# Replacements in a minibinder against a DUF7662 domain-containing protein

The target was a DUF7662 domain-containing protein from Brevundimonas.

Target sequence: MAKYDPLRDYLLRQRAAEVDLSFREIERKLGYMLPNRAARPEWWASAGAPGPGEVQKQAWRAAGYDAALVGEERVQFRRHSMPATAE

Starting binder sequence: QFREFTEEALASARTRRRLAAAVGRLKALGIGRPYRVQADGFEFTVTVVERRSFDDDPDDRVLVLRAERGGSTVTLTVDEEDLR

In silico complex, binder last:
Amino acid sequence: MAKYDPLRDYLLRQRAAEVDLSFREIERKLGYMLPNRAARPEWWASAGAPGPGEVQKQAWRAAGYDAALVGEERVQFRRHSMPATAE
Amino acid sequence: QFREFTEEALASARTRRRLAAAVGRLKALGIGRPYRVQADGFEFTVTVVERRSFDDDPDDRVLVLRAERGGSTVTLTVDEEDLR
Repeated sequence: MAKYDPLRDYLLRQRAAEVDLSFREIERKLGYMLPNRAARPEWWASAGAPGPGEVQKQAWRAAGYDAALVGEERVQFRRHSMPATAE
Repeated sequence: QFREFTEEALASARTRRRLAAAVGRLKALGIGRPYRVQADGFEFTVTVVERRSFDDDPDDRVLVLRAERGGSTVTLTVDEEDLR
């Protein structure tokens, strides 16, 4: 079982271009406390393809979102630009 | 009156982190064994229920803790890294 799969699965069900969640809301979906590192903006922000040790970033990018810390213990997930369906 | 306040304190991220830090200072943690732990001026009974790893990050382990005070119980899952 992948650690951040519950967050990925939640985001896959969302249809909104932007999803705002508090840390508490995220932890409720995960069933785990976020690590202390999550207080750092760079833990959320994407500057490129996620590395192998960035499993949290892989999770929301797999759901089609980028993340950013937008306040104390608040996170905005914005839908990644996806190729438009040709048909 | 203060029972409801205790439940809110357990829900607090600060209190959960301080409780986890106090648990991390215990030696020889045993699964299923209750420990009396002080955090934020309250005494909790904490039991390690499970130690869990993940397929995508096997070195990143979590402890599943049950924390009890005054008839209120909450489950905390804390990264082992954060207990140092």

Every structure and outcome here was predicted, and none was measured.

## Trial 1: A13R and V62L

Together, A13R and V62L gave a large predicted gain over the starting design. In the binder's second helix, Ala13 had only grazed target Glu73. Arg13 lay against target Phe23 and formed salt bridges with target Glu27 and Glu73, a natural setting for a long side chain with a positive tip. On the binder's third strand, Val62 had just reached target Lys3, whereas the larger Leu62 rested against the ring of target Tyr32.

Binder Asp57 also gained a salt bridge to target Lys3, and binder Val78 met target Met33. This trial alone could not divide the credit between the replacements. Both were carried forward in the incumbent, the best design so far.

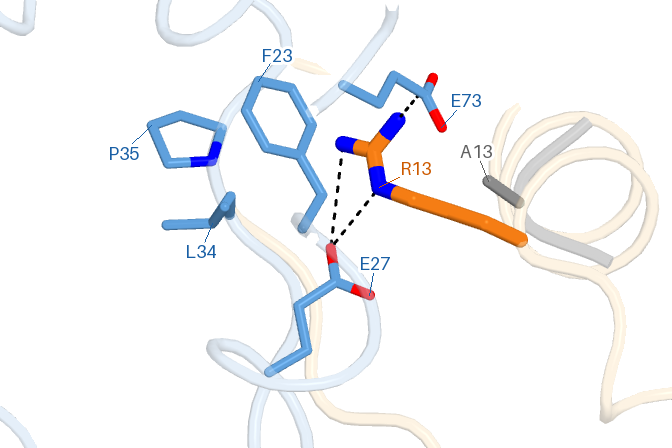
A13R beside target Phe23, Glu27 and Glu73, with the old side chain in gray, the new one in orange and target residues in blue. The close-ups each come from a single predicted structure, whose polar contacts are dashed; the text counts only contacts that most of the models share.

## Trial 2: R69A

R69A was disfavored by the calculation and was dropped. Neither arginine nor alanine at this position on the binder's third strand kept any contact with the target, so the contacts did not explain the loss.

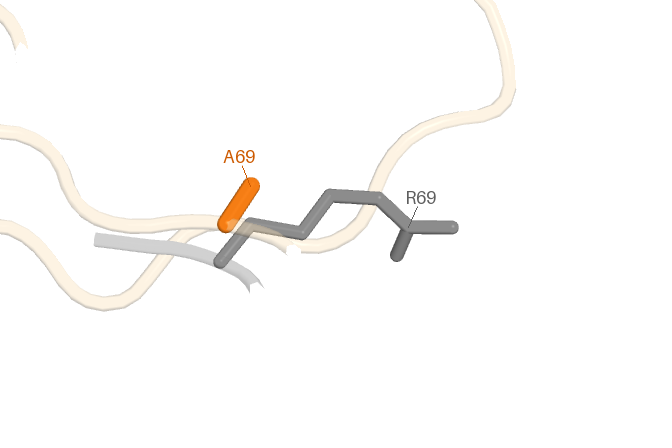
R69A, with no target residue near enough to draw.

## Trial 3: A9Q

The predicted effect of A9Q was negative, and the incumbent stood. Position 9, in the binder's first helix, did not engage the target before or after. Nearby, binder Ala11 lost its backbone hydrogen bond to target Arg24, and binder Arg16 no longer sat close to that same positive residue. The lost bond may have outweighed any relief from charge repulsion.

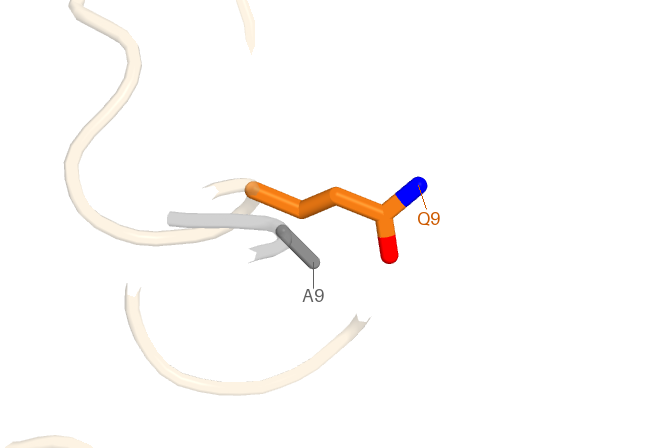
A9Q, with no target residue within drawing range.

## Trial 4: R3P

R3P made the design less likely to bind, by the model, and was not kept. Neither residue had a lasting contact with the target. Proline lacks a backbone amide hydrogen and may have disturbed the binder's first helix, although the contacts themselves offered no explanation.

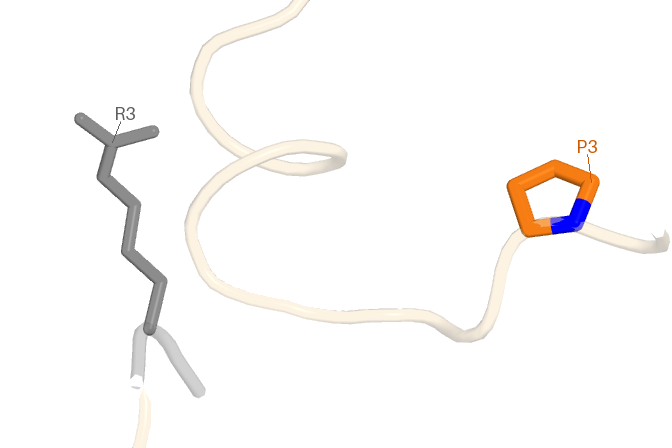
R3P, with the old binder laid onto the new pose and no target residue close enough to show.

## Trial 5: R17T and D55Y

Combining R17T with D55Y brought a predicted loss. In the binder's second helix, Arg17 had leaned on target Met33, which the shorter threonine scarcely reached. Binder loop residue Asp55 had hydrogen-bonded to the backbone of target Met1. Tyr55 lay against target Met1 and Ala2 without that bonding. Either the thinner cover over the methionine or the missing hydrogen bonds could have been responsible, and neither replacement was retained.

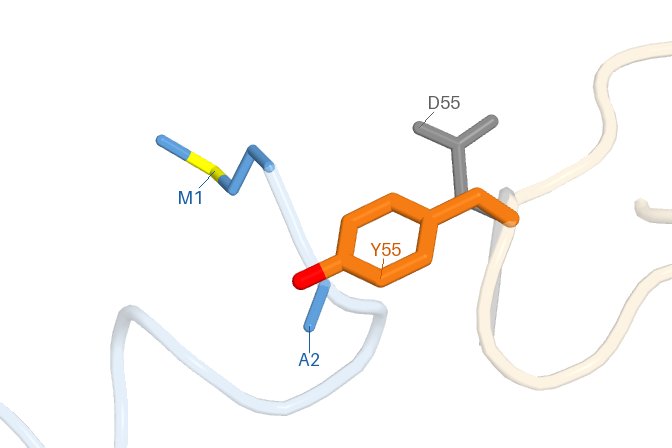
D55Y beside target Met1 and Ala2.

## Trial 6: D82H

The calculation strongly disfavored D82H, so the incumbent was unchanged. Asp82, in the loop near the binder's C-terminus, had nestled against target Pro35 and Asn36 and hydrogen-bonded to the latter's backbone. With histidine there, the binder could not be placed reliably on the target.

Target Asn36 lies at the start of a helix, where exposed backbone amides commonly welcome a small, negative side chain. A bulkier, mostly neutral histidine was plausibly a poor substitute.

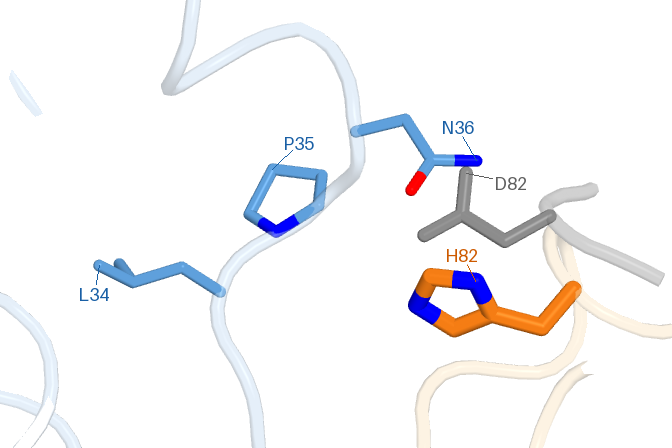
D82H with target Leu34, Pro35 and Asn36.

## Trial 7: D60N, V78A and D79R

D60N, V78A and D79R had a negative predicted effect as a set and were discarded. Binder loop residue Asp60 had formed salt bridges with target Lys3 and Arg37, while the neutral Asn60 held no contact. On the binder's fourth strand, Val78 had rested on target Met33, but Ala78 only brushed target Tyr32 and Met33. Binder Asp79 had touched target Pro35 and paired with target Arg37, whereas Arg79 lay against target Lys3 and Tyr32.

The pose shifted. Binder Glu81 and Asp82 took up salt bridges with target Lys3, binder Arg16 left target Met33, and binder Phe54 left target Met1 and Lys3. Removing negative charge opposite a positive patch was a plausible cause, though no single replacement could be blamed.

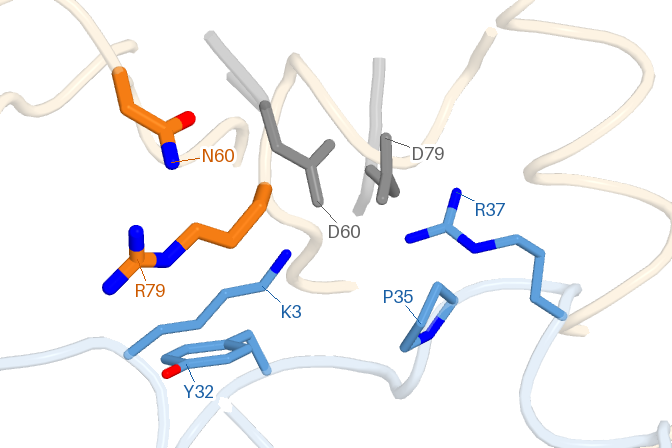
D79R and D60N with target Lys3, Tyr32, Pro35 and Arg37.

## Trial 8: A28Y

A28Y led to a predicted loss, leaving the incumbent in place. This binder loop position had no stable target contact with either side chain. The salt bridge from binder Asp57 to target Lys3 disappeared, but the contacts did not show how tyrosine caused that or whether it mattered.

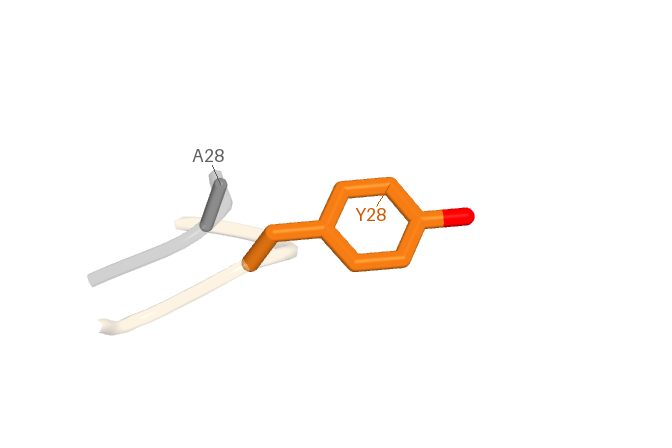
A28Y, with no target residue near enough to appear.

## Trial 9: L19I

By the model, the L19I variant was less likely to bind, and it was set aside. Neither side chain engaged the target from this position in the binder's second helix, so the contacts gave no reason. Isoleucine branches close to the backbone and may have suited the helix less well.

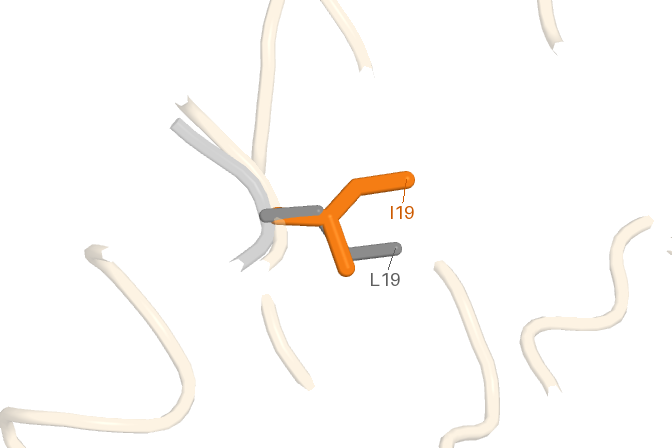
L19I, with no target residue in drawing range.

## Trial 10: R13S

R13S caused a large predicted loss. Binder Ser13 still hydrogen-bonded to target Glu73, but gave up arginine's contact with target Phe23 and its salt bridges to target Glu27 and Glu73. Elsewhere, binder Asp60 settled against target Lys3, while binder Asp57 lost its salt bridge to that lysine. As a lone replacement, this supported the inference that length and positive charge at position 13 had contributed to the first trial's gain. The incumbent kept Arg13.

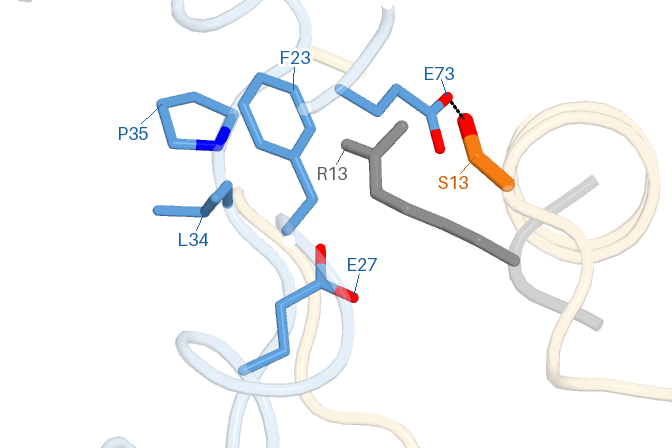
R13S beside target Phe23, Glu27 and Glu73.

## Trial 11: F54I, D60N and D82F

The combination of F54I, D60N and D82F was heavily disfavored by the calculation and was not adopted. All lay in binder loops. Phe54 had contacted target Met1, Lys3 and Tyr32, Asp60 had paired with target Lys3 and Arg37, and Asp82 had bonded to the backbone of target Asn36. The variant had no dependable pose from which to read new contacts. Given the D82H result, losing binder Asp82 may have been enough, although the other replacements could have added to the damage.

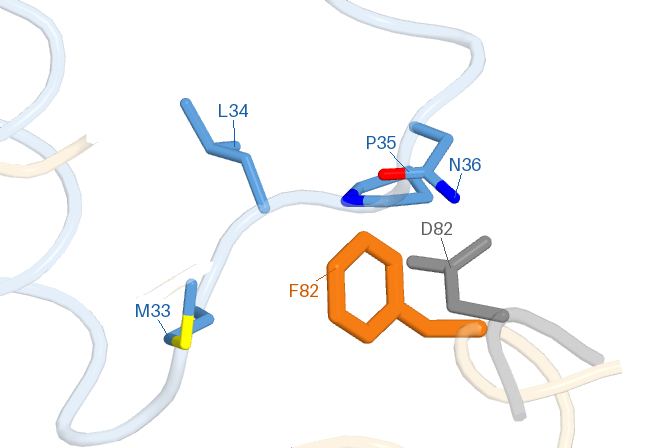
D82F with target Met33, Leu34, Pro35 and Asn36.

## Trial 12: R36T, D60S and L76F

R36T, D60S and L76F were favored by the calculation, and all entered the incumbent. On the binder's fourth strand, Leu76 had hardly reached target Met33, whereas Phe76 sat against it, and aromatic rings generally pair well with methionine. Binder Ser60 offered a hydrogen bond to target Lys3 in place of aspartate's salt bridges to target Lys3 and Arg37. Position 36, on the binder's first strand, stayed out of the interface.

Binder Arg13 fitted less closely against target Glu73 but kept the salt bridge, binder Asp57 lost its pairing with target Lys3, and binder Arg16 was no longer near the like charge of target Arg24. Better cover of target Met33 was a reasonable explanation for the gain, but no replacement was tested alone.

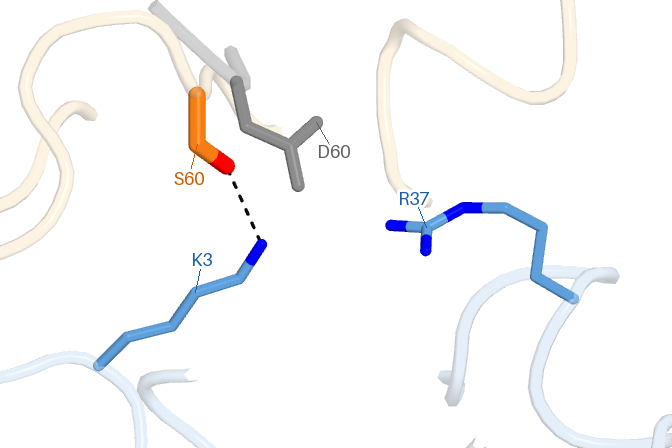
D60S with target Lys3 and Arg37.

## Trial 13: F54L and D56S

With F54L and D56S, the design was far less likely to bind, by the model, and both were rejected. Binder Leu54 still met target Lys3 and Tyr32 but no longer reached target Met1. Binder Ser56 stayed against target Ala2, yet lacked aspartate's contact with target Val55 and its hydrogen bond to the backbone of target Lys3.

In the same binder loop, Asp55 lost its hydrogen bonding to target Met1, and Asp57 parted from target Val55. The loop's hold on the target's N-terminus appeared to have loosened, through either replacement or both.

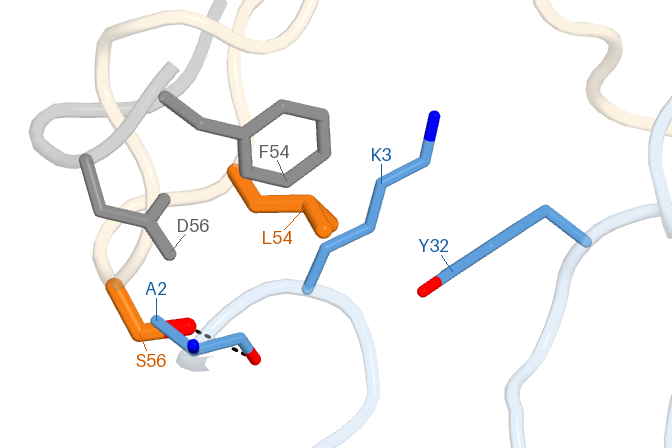
F54L and D56S with target Ala2, Lys3 and Tyr32, the old binder laid onto the new pose.

## Trial 14: R13A, T36R and F76L

R13A, T36R and F76L, each restoring a starting residue, had a strongly negative predicted effect. Binder Ala13 kept none of arginine's contacts with target Phe23, Glu27 and Glu73, and binder Leu76 lost touch with target Met33. Binder position 36 again made no contact. Binder Arg16 picked up a salt bridge to target Glu27, evidently without making up the difference. The result agreed with R13S, though the other reversions may have shared in it, and the incumbent stood.

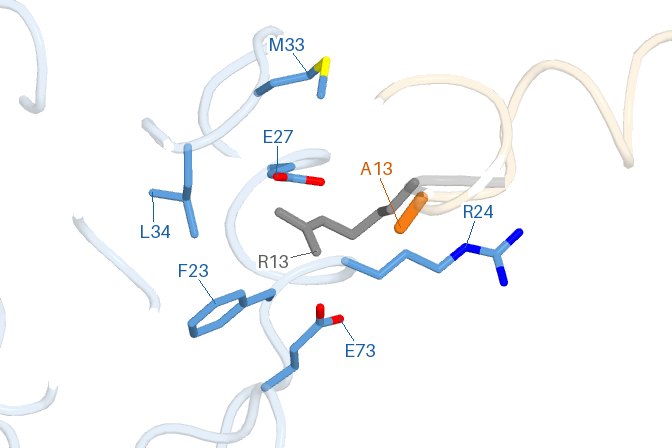
R13A with target residues including Phe23, Glu27, Met33 and Glu73.

## Trial 15: V23L

V23L produced a predicted gain and was carried forward. Neither side chain at this position in the binder's second helix held a target contact, but binder Asp57 regained its salt bridge to target Lys3. Leucine generally suits helices better than valine and may have steadied the binder's fold, an indirect effect that the contacts could not establish.

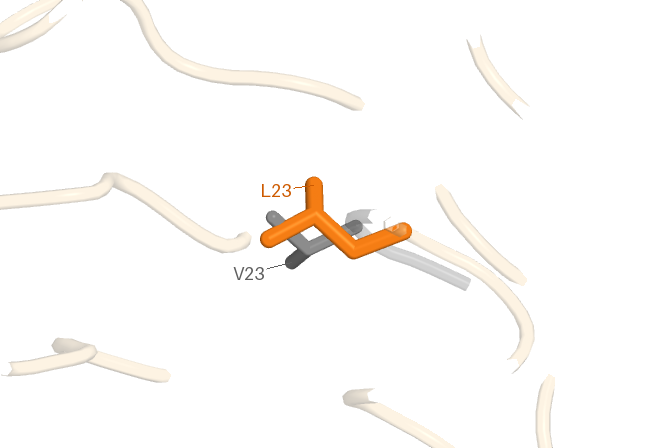
V23L, with no target residue close enough to draw.

## Trial 16: R13K and D82K

Pairing R13K with D82K resulted in a large predicted loss, and neither was kept. Binder Arg13 had engaged target Phe23, Glu27 and Glu73, and binder Asp82 had fitted against target Pro35 and Asn36. The variant could not be positioned with confidence. Lysine preserved the charge at position 13 but reversed it at position 82. The other variants lacking Asp82 had also lost a reliable pose, which made D82K the likelier cause and left open whether lysine could serve at position 13.

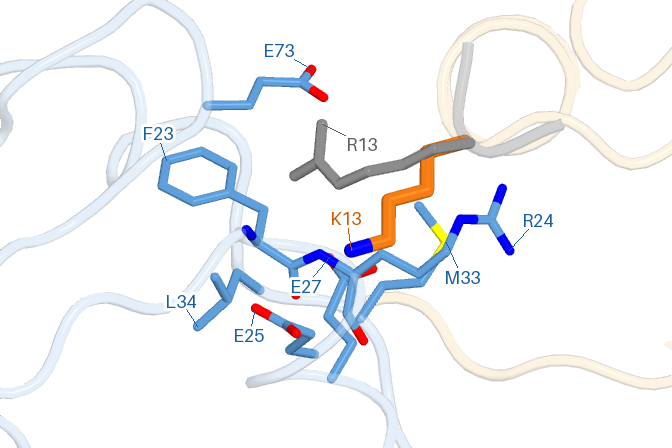
R13K with target residues including Phe23, Glu27 and Glu73, the variant laid onto the earlier design's pose.

## The final design

The best design came from trial 15 and carried A13R, V23L, R36T, D60S, V62L and L76F. The calculation strongly favored it over the start and predicted its interface with confidence.

Final binder sequence: QFREFTEEALASRRTRRRLAAALGRLKALGIGRPYTVQADGFEFTVTVVERRSFDDDPDSRLLVLRAERGGSTVTFTVDEEDLR

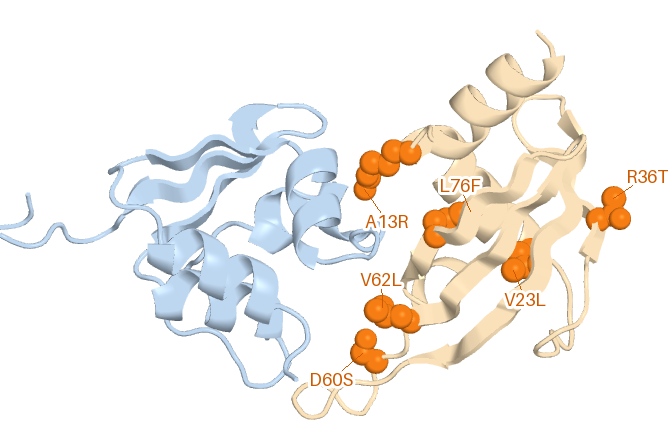
The whole final complex, with the target in pale blue, the binder in pale orange and side chains that differ from the start as orange spheres.

## What this target wants from a binder

The predictions most clearly favored arginine at binder position 13, reaching target Phe23, Glu27 and Glu73, and aspartate at binder position 82, bonding to the backbone of target Asn36. Single replacements supported both.

Around target Tyr32 and Met33, the favored design supplied nonpolar surface. Binder Phe54 and Leu62 met the tyrosine, while binder Phe76, Val78, Arg16 and Arg17 surrounded the methionine and binder Thr77 paired with its backbone. The target's positive patch faced acidic or small polar side chains: binder Asp56, Asp57, Ser60 and Asp79 at target Lys3, and binder Glu81 at target Arg37. These preferences were less certain, resting on modelled contacts and combined replacements.

The predictions argued against shortening binder Arg13 or replacing binder Asp82. They also disfavored combinations that trimmed binder Phe54 and Asp56, or that thinned the cover on target Met33. Positions outside the interface called for care too, since V23L was favored but R3P, A9Q, L19I, A28Y and R69A each brought a predicted loss.